# A minibinder for a Pseudomonadota leucine-binding protein domain

The target was a leucine-binding protein domain-containing protein from Pseudomonadota.

Target sequence: MKKKFPYFNCFTYIIFMGFLEVMAAKGIYVPLFTYRTGPFAGSGIPNANGMSDYLNMLNERDGGIGGVPLIVEECETGYNTKKGVECYEKVKPKNPVVINPYSTGITLQLIPKAPVDKIPVHSMGYGLSAAADGSVFPWVFNYPSTYWNQASAIIKYIGHQEGGMSNLKGKKIGFIFLESGYGREPIPLFEELAGELGYELFTIPVAFKESQNQSSHWLKVRKEKPDWMIMWGWGVMNPTAIKEATRIRFNMEKFVGVWWSGGEDDARPAGKAAKGYKSQISTE

Starting binder: SLSLDGLPPEEQKEVAQRLYDGGLKVVKEVFELWMDGELSEEESQFLPMIAILVISFAKSVLER

This is the structural model for those sequences.
């Protein structure tokens, strides 16, 4: 119990301490796995400070999220697998809202534990495609490493290219995607951002068997005359889409694909910028 | 892990509405910080996830 009630007698302290315990029992427990030590401490220290400062600011300014306090507790992993699992076991009984271990090594150790313990684990690993499928790993999320980061980075890139995010108001952005869970994943974010930034969004699903036959899809693009096109493609869909965009004389400098952050990059006016979004965010 | 079961049902929906609105505010604010170059990669991945899980929970309560 904290000794931060200096103006009150023991009875007042007991009542206030009981109130704090009730508030903590009703709060959102947010364990913050840190790596302020170990081989990656250079990034770990500012990242831990930034996350802690923001979460503490939410508590001070807003009383938490929607007036529900955040209970923030650090656990230092050193980016070490054994220490990361020790942190998981330490925080587990406190009912965390989510755990982000940051390390693929720690995440892999948590895969068999998280479903049993019913604790959401956010994965940072781009190579854990099965973890992104909630039907296979219902308690290990690869979201938003592909959903938030890549979709957000593309919209940020587009806004920068237009001279500022406010200049997206009134622009038209088309989204062409493989008709799948993968391809549909960023749509809610693009729709939210459309409402926030004032651009118009239209979507073009490509069925898997249409991957090599996109003429009608790109005729729709030509009729819509978007300012920008975004693609969540896969396999042969990607080169086919690039060829069709060129055939209708779409400005290829305004065509951005998701695979900038993790895949082989085959063309860009923006390829370095998409890689730079991920790499620059990591180094900044 | 989130639960409002200790509250009467009408209070659960009132708190859930505040969680939903507060979660959306956090998502919007974190996105704006990211656009301004104020977030690291780790911050931009973790901070929205907290809010999204809060929103998802709140929505499930509101739909009861």
């Amino acid at each position: 119990m904290k000794k931060k009630f200096p103006y009150f007698n023991c009875f007042t302290y007991i009542i206030f301490m009981g109130f704090l315990e009730v508030m903590a029992a009703k709060g959102i427990y947010v364990p913050l796995f840190t790596y302020r030590t170990g081989p990656f401490a250079g990034s770990g220290i500012p990242n831990a400070n930034g996350m802690s400062d923001y979460l503490n600011m939410l508590n001070e300014r807003d009383g938490g999220i929607g007036g529900v306090p955040l209970i923030v507790e650090e656990c230092e992993t050193g980016y070490n697998t054994k220490k990361g699992v020790e942190c998981y076991e330490k925080v587990k009984p406190k009912n965390p809202v989510v755990i982000n271990p940051y390390s693929t090594g720690i995440t892999l150790q948590l895969i068999p534990k998280a479903p049993v313990d019913k604790i959401p684990v956010h994965s940072m690993g781009y190579g854990l495609s099965a973890a992104a499928d909630g039907s296979v790993f219902p308690w290990v999320f690869n979201y938003p490493s592909t959903y938030w980061n890549q979709a957000s980075a593309i919209i940020k890139y587009i806004g920068h290219q237009e001279g500022g995010m406010s200049n997206l108001k009134g622009k038209k952005i088309g989204f062409i995607f493989l008709e799948s869970g993968y391809g549909r994943e960023p749509i809610p974010l693009f729709e939210e951002l459309a409402g926030e930034l004032g651009y118009e969004l239209f979507t073009i699903p490509v069925a898997f068997k249409e991957s090599q036959n996109q003429s009608s899809h790109w005729l729709k693009v030509r009729k819509e005359k978007p300012d920008w096109m975004i693609m969540w493609g896969w396999g042969v869909m990607n080169p086919t889409a690039i060829k069709e965009a060129t055939r209708i004389r779409f400005n290829m400098e305004k065509f951005v694909g998701v695979w900038w952050s993790g895949g082989e990059d085959d063309a860009r006016p923006a390829g370095k910028a998409a890689k730079g979004y991920k790499s620059q965010i990591s180094t900044e | 892990s989130l639960s409002l079961d200790g509250l009467p049902p009408e209070e659960q929906k009132e708190v859930a509405q505040r969680l939903y609105d507060g979660g959306l505010k956090v998502v919007k604010e974190v996105f704006e910080l990211w656009m301004d170059g104020e977030l690291s990669e780790e911050e931009s991945q973790f901070l929205p996830m907290i809010a999204i899980l809060v929103i998802s929970f709140a929505k499930s309560v509101l739909e009861r």

All structures came from modelling, and every effect on binding was predicted from those modelled interfaces rather than measured.

## Helix 2 and the loop before it

The first mutant of the binder was Leu53→Ala/Ser56→Arg. Leu53 lay against target Val97 and Val98, while Ser56 had no regular partner. The pair was predicted to be tolerated, and the starting design remained the current lead. Ala53 only grazed Val97 and Arg56 found no partner, suggesting that a full leucine was not essential here.

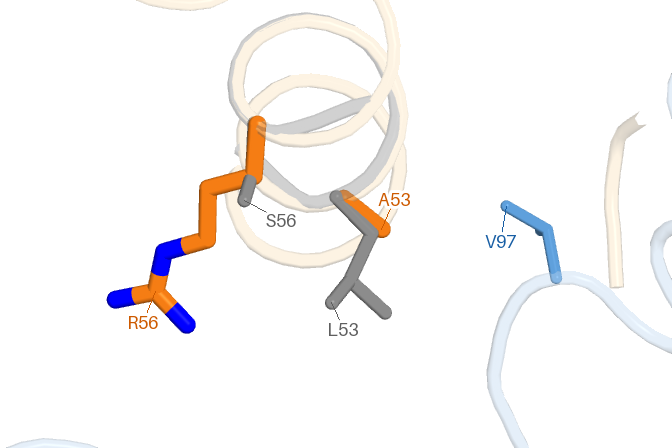
Leu53→Ala/Ser56→Arg near target Val97, with old side chains gray, new ones orange and target residues blue. Throughout, dashed lines are the polar contacts of just the one model drawn; the discussion ignores those that don't recur across predictions.

In Leu39→Phe/Glu41→Asn, the loop leucine had made no lasting contact and the glutamate had only brushed target Tyr126. Predicted affinity increased, and this mutant became the current lead. Phe39 reached target Tyr54, whereas Asn41 stayed free. Adding a ring to the binder residues already around that tyrosine was a plausible cause, although neither replacement was tested alone.

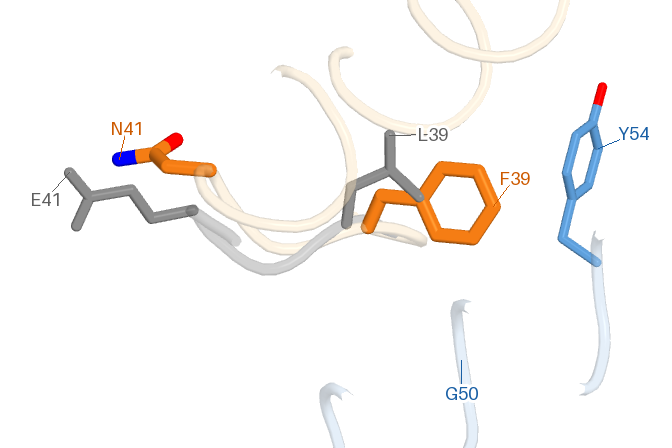
Leu39→Phe/Glu41→Asn with target Gly50 and Tyr54.

Next came Val27→Leu/Lys28→Glu/Gln45→His/Leu53→Ala. On the target, Val27 touched Trp260, Lys28 touched Trp234, Gln45 met Met124 and Tyr143, and Leu53 covered Val97, Val98 and Pro120. Predicted affinity hardly moved, so the current lead stood. The first three positions kept their partners, which may explain the tolerance, while Ala53 retained only Val97.

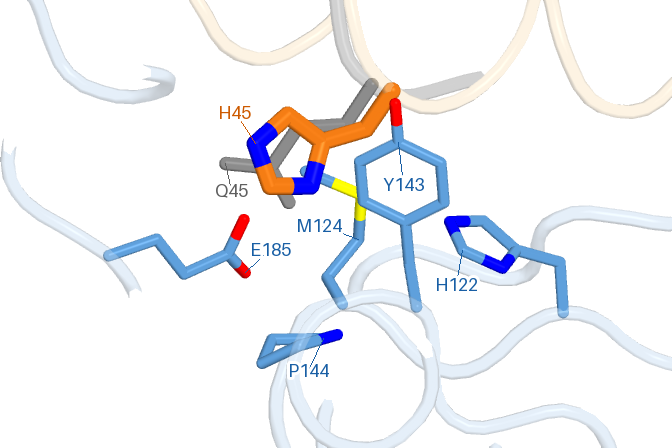
Gln45→His among target His122, Met124, Tyr143, Pro144 and Glu185.

Of the residues exchanged in Ser3→Lys/Tyr20→Thr/Gln45→Asp/Lys59→Met, only Gln45 had steady partners, target Met124 and Tyr143. The combination was predicted to be severely damaging. The binder moved, and Asp45 lost both partners and merely skimmed target Asn47. Met59 reached target His122, and Lys3 grazed target Asn95. A short, charged carboxylate may have suited the methionine and aromatic ring poorly, though the other replacements could have contributed.

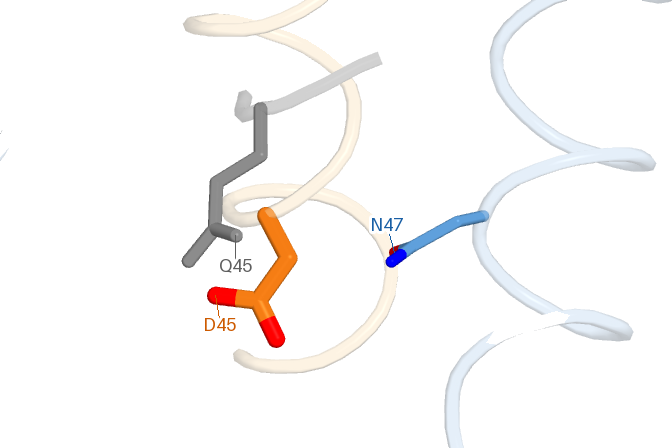
Gln45→Asp beside target Asn47.

## The first turns of helix 2

Glu42→Met/Glu43→Gln/Gln45→Ser removed two negative charges. Glu42 had hydrogen-bonded to target Tyr35 and leaned on Tyr102 and Met124. Glu43 had contacted target Asn47, Gly50 and Met51, bonding to the last one's backbone, and Gln45 had rested on Met124 and Tyr143. The set was predicted to be tolerated, without displacing the current lead. Met42 lay against Tyr102 and bonded to it through its own backbone, Gln43 bonded to the backbone of target Pro46 and Asn47, and Ser45 kept Met124. The new interactions apparently balanced the old.

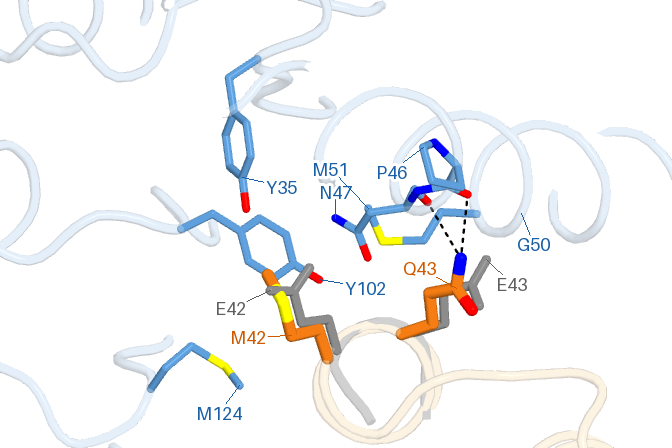
Glu42→Met/Glu43→Gln with target Tyr35, Pro46, Asn47, Gly50, Met51, Tyr102 and Met124.

Glu43→Trp/Phe46→Leu/Leu47→Trp/Met49→Ile reached into the middle of the interface. Glu43 lay along target Asn47, Gly50 and Met51, and Phe46 sat among target Leu32, Met51, Val98, Asn100 and His122. Leu47 touched target Met51, Tyr54 and Leu55, and Met49 touched His122. Predicted affinity decreased sharply. In a rearranged complex, Trp43 met Gly50 and Tyr54, Leu46 held only Gly50 and Met51, Trp47 lost its partners, and Ile49 moved to Met51 and target Tyr102. Shrinking the central ring while enlarging its neighbours probably spoiled the fit.

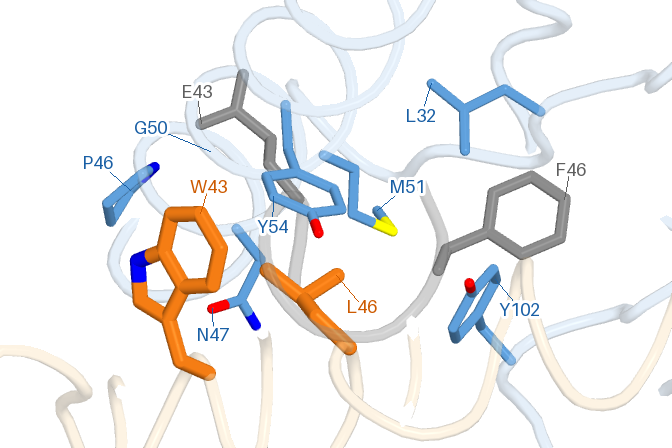
Phe46→Leu/Glu43→Trp with target Leu32, Pro46, Asn47, Gly50, Met51, Tyr54 and Tyr102.

Glu42→Met/Glu43→Gln/Ser44→Ala/Gln45→Ser revisited the earlier trio and added Ser44, which had just brushed target Tyr143. This mutant was predicted to be advantageous and became the current lead. Met42 and Gln43 made the same backbone hydrogen bonds as in the trio, Ser45 touched target Met124 and Tyr143, and Ala44 had no partner. Since the trio alone had been neutral, Ser44→Ala made the difference in this background, perhaps because alanine stabilizes a helix better than serine.

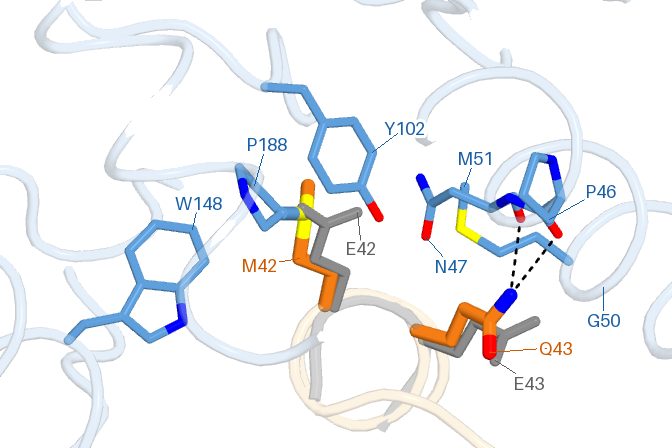
Glu42→Met/Glu43→Gln with target Pro46, Asn47, Gly50, Met51, Tyr102, Trp148 and Pro188.

## The face of helix 2 and the N-terminal region

In Leu7→Ile/Glu10→Leu/Val15→Ala/Phe46→Tyr, Leu7 and Val15 had only grazed target Leu20 and Val68, and Glu10 was free. Phe46 filled the pocket formed by target Leu32, Met51, Val98, Asn100, Tyr102 and His122. The prediction was a decrease in affinity. The binder shifted, Ile7 met target Met23, and Tyr46 bonded to the backbone of target Pro31 and Val98 while leaving Met51 and His122. Accommodating a hydroxyl in this largely nonpolar pocket may have cost more than the bonds returned.

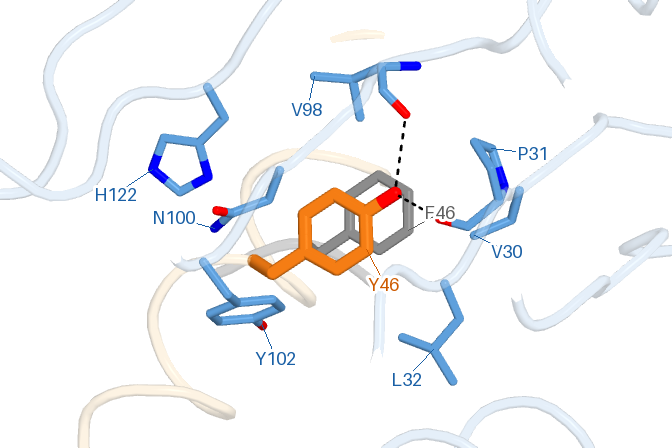
Phe46→Tyr among target Val30, Pro31, Leu32, Val98, Asn100, Tyr102 and His122.

Ala51→Val/Ile55→Leu altered an alanine that skimmed target Ile65 and an isoleucine without a partner. These replacements were predicted to be highly damaging. Their own contacts were unchanged and offered no explanation, but the binder repositioned and lost the salt bridge from its Lys25 to target Asp62. Possibly the branched valine disturbed helix 2 or its fit against helix 1.

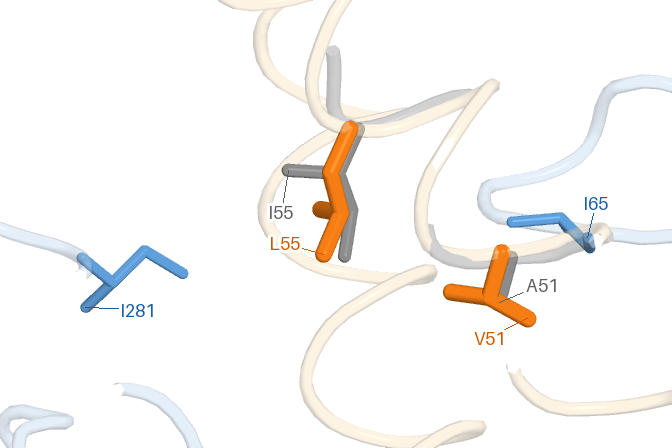
Ala51→Val/Ile55→Leu with target Ile65 and Ile281.

Leu4→Tyr/Ser45→Pro paired an unengaged loop residue with the serine on target Met124 and Tyr143. Predicted affinity fell. Tyr4 found target Met23 and Pro45 kept both partners, but the binder moved and its Met42 lost Met124. Proline, lacking a backbone NH, may have distorted the helix.

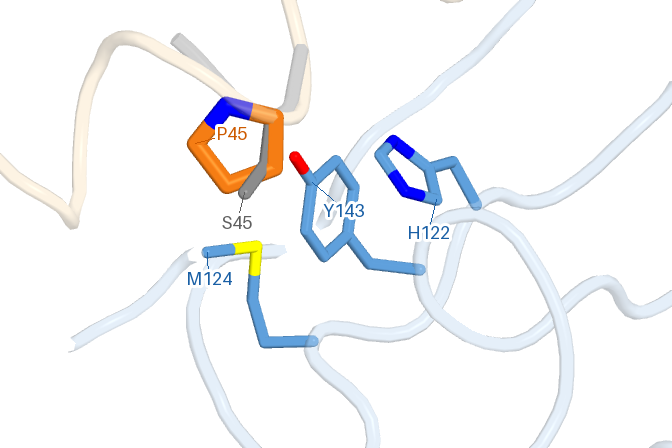
Ser45→Pro beside target His122, Met124 and Tyr143.

## Helix 1 and the surrounding contacts

Glu11→Tyr/Met35→Ile changed opposite ends of helix 1, where Glu11 lightly touched target Met17 and Met35 had no consistent contact. Both together were predicted to be tolerated, leaving the current lead in place. Tyr11 settled against Met17 and Ile35 remained free, so this extra peripheral contact seemed to count for little.

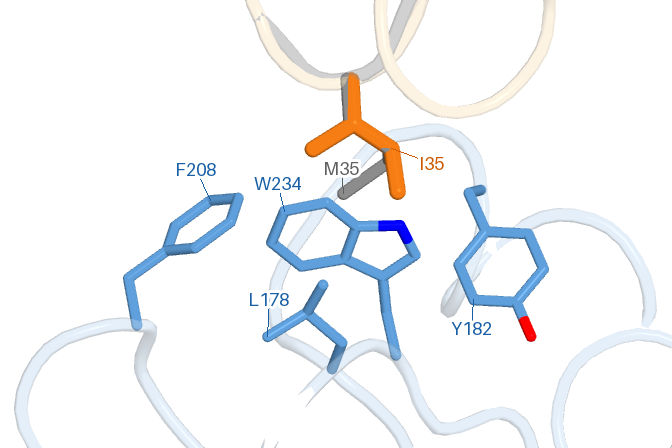
Met35→Ile with target Leu178, Tyr182, Phe208 and Trp234.

Leu24→Phe/Phe46→Tyr/Leu62→Gly combined the pocket phenylalanine with two leucines that did not engage the target. It was predicted to be damaging. The binder shifted, and Tyr46 again bonded to the backbone of target Pro31 and Val98 and lost His122. Two similar results with different accompanying replacements pointed toward the hydroxyl, without isolating it.

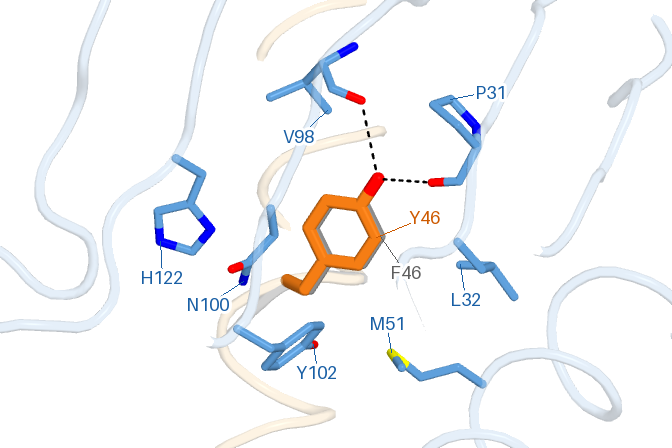
Phe46→Tyr with target Pro31, Leu32, Met51, Val98, Asn100, Tyr102 and His122.

Before Leu2→Val/Lys13→Arg/Leu47→Lys, Leu2 rested on target Ile28 and Val97, Lys13 was free, and Leu47 lay against target Met51, Tyr54 and Leu55. A large drop in predicted affinity followed. In the displaced binder, Val2 scarcely reached Ile28, and Lys47 bonded to the backbone of target Gly50 but lost Leu55. Both a charge on this nonpolar patch and a shortened N-terminal anchor were plausible causes.

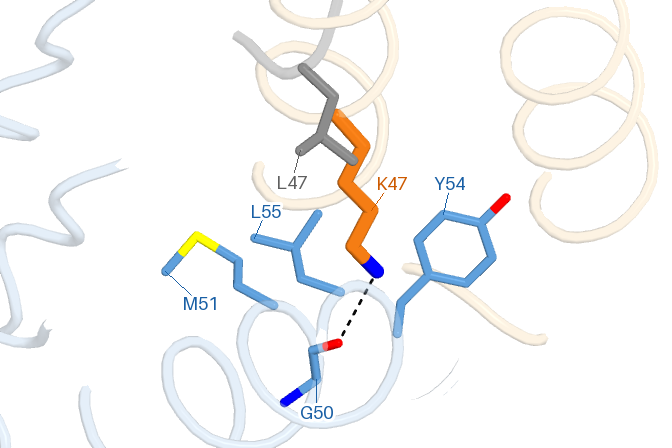
Leu47→Lys against target Gly50, Met51, Tyr54 and Leu55.

Gln12→Thr/Leu19→His replaced a free glutamine and the leucine lying on target Val68. The predicted effect was strongly damaging. His19 kept Val68 and bonded to the backbone of target Gly66, but the binder shifted and its Arg18 no longer lay against that glycine. The polar ring probably fitted less well than leucine, although Thr12 could also have weakened the helix.

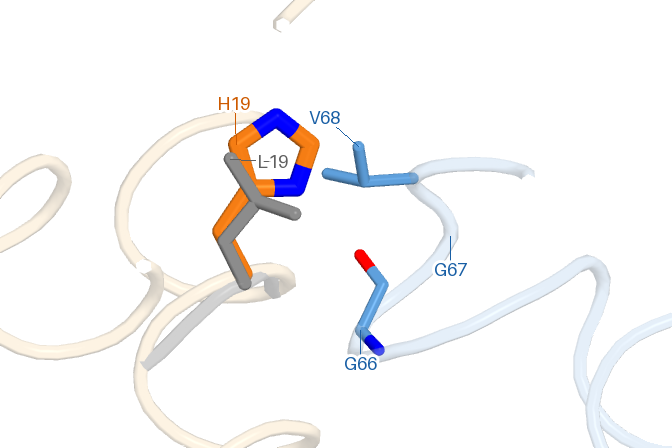
Leu19→His near target Gly66, Gly67 and Val68.

In Gly22→His/Lys28→Phe/Asn41→Ile, Gly22 had skimmed target Ile65 and Gly66, Asn41 had brushed target Met124, and Lys28 was by now unengaged. Predicted affinity was essentially unchanged, and the current lead was kept. His22 bonded to target Asp62 and the Gly66 backbone, and Ile41 met target Gln150. The binder moved and its Lys25 lost the salt bridge to Asp62, so gains and losses may have cancelled.

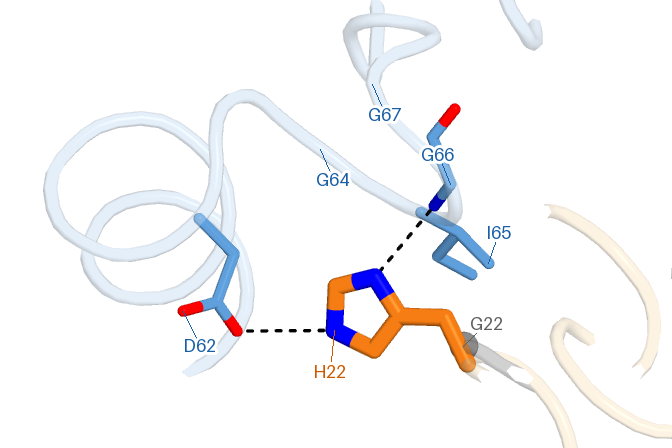
Gly22→His with target Asp62, Gly64, Ile65, Gly66 and Gly67.

## Side chains along both helices

Phe31→Arg/Met49→Arg/Leu53→Ile involved a phenylalanine without a steady partner, the methionine on target His122, and the leucine on target Val97, Val98 and Pro120. Predicted affinity rose, making this the current lead. The binder settled differently, yet Arg49 and Ile53 kept the same partners and Arg31 had none. The contacts therefore did not explain the gain, nor could it be assigned to one replacement.

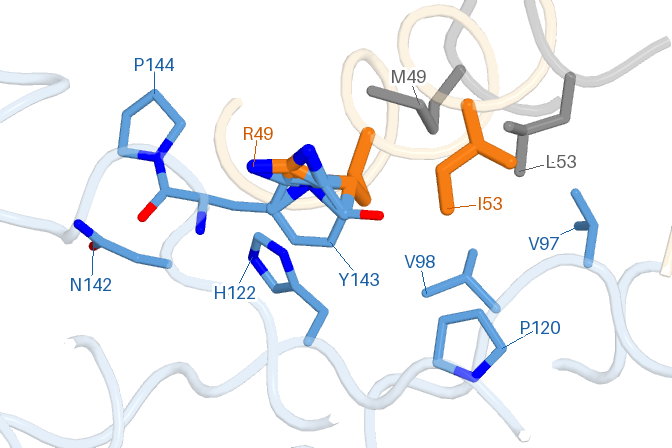
Leu53→Ile/Met49→Arg with target Val97, Val98, Pro120, His122, Asn142, Tyr143 and Pro144.

Pro8→Ser/Val26→Thr changed a free loop proline and the valine touching target Tyr54 and Leu58. The mutant was predicted to be tolerated but was not adopted. Thr26 kept Tyr54 and lost Leu58, its valine-like shape presumably preserving enough of the fit.

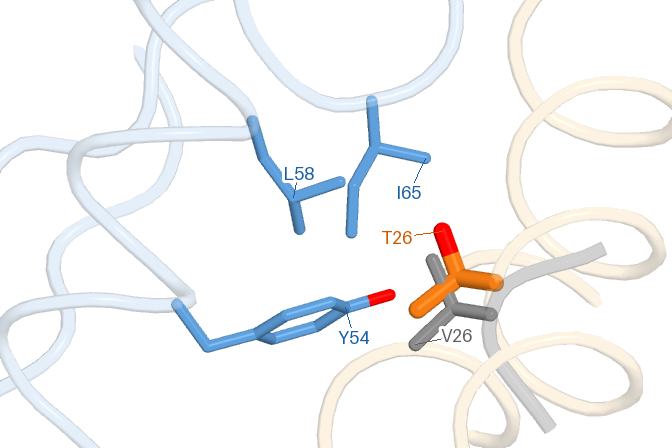
Val26→Thr beside target Tyr54, Leu58 and Ile65.

## What the target wants from a binder

The best design carried Phe31→Arg/Leu39→Phe/Glu41→Asn/Glu42→Met/Glu43→Gln/Ser44→Ala/Gln45→Ser/Met49→Arg/Leu53→Ile. Its modelled interface was confident, and its predicted affinity was far above that of the starting design.

Final binder: SLSLDGLPPEEQKEVAQRLYDGGLKVVKEVRELWMDGEFSNMQASFLPRIAIIVISFAKSVLER

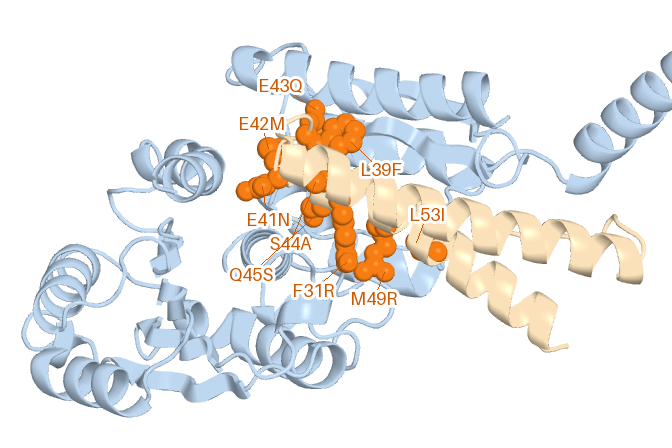
The final complex, with the target pale blue, the binder pale orange and the side chains that differ from the start as orange spheres.

The predictions favored a nonpolar core on the binder: Phe46 in the pocket by target Met51, Val98 and Tyr102, Leu47 on target Tyr54 and Leu55, and Leu19 and Leu2 on nearby aliphatic patches. Target Tyr54 was best surrounded by binder Val26, Val30, Leu33 and Phe39, with Glu29 hydrogen-bonding to it and pairing with target Arg61. At the start of helix 2, the favored combination was Met42, Gln43 bonding to target backbone, and helix-forming Ala44. Position 45 accepted glutamine, histidine or serine, position 49 a long methionine or arginine, and position 53 aliphatic residues of several sizes.

The predictions disfavored mutants with tyrosine or leucine at binder position 46, lysine or tryptophan at 47, histidine at 19, aspartate or proline at 45, or the Val51/Leu55 pair, though each was seen only in combination. Overall, they favored keeping the close nonpolar fit over adding hydrogen bonds within it.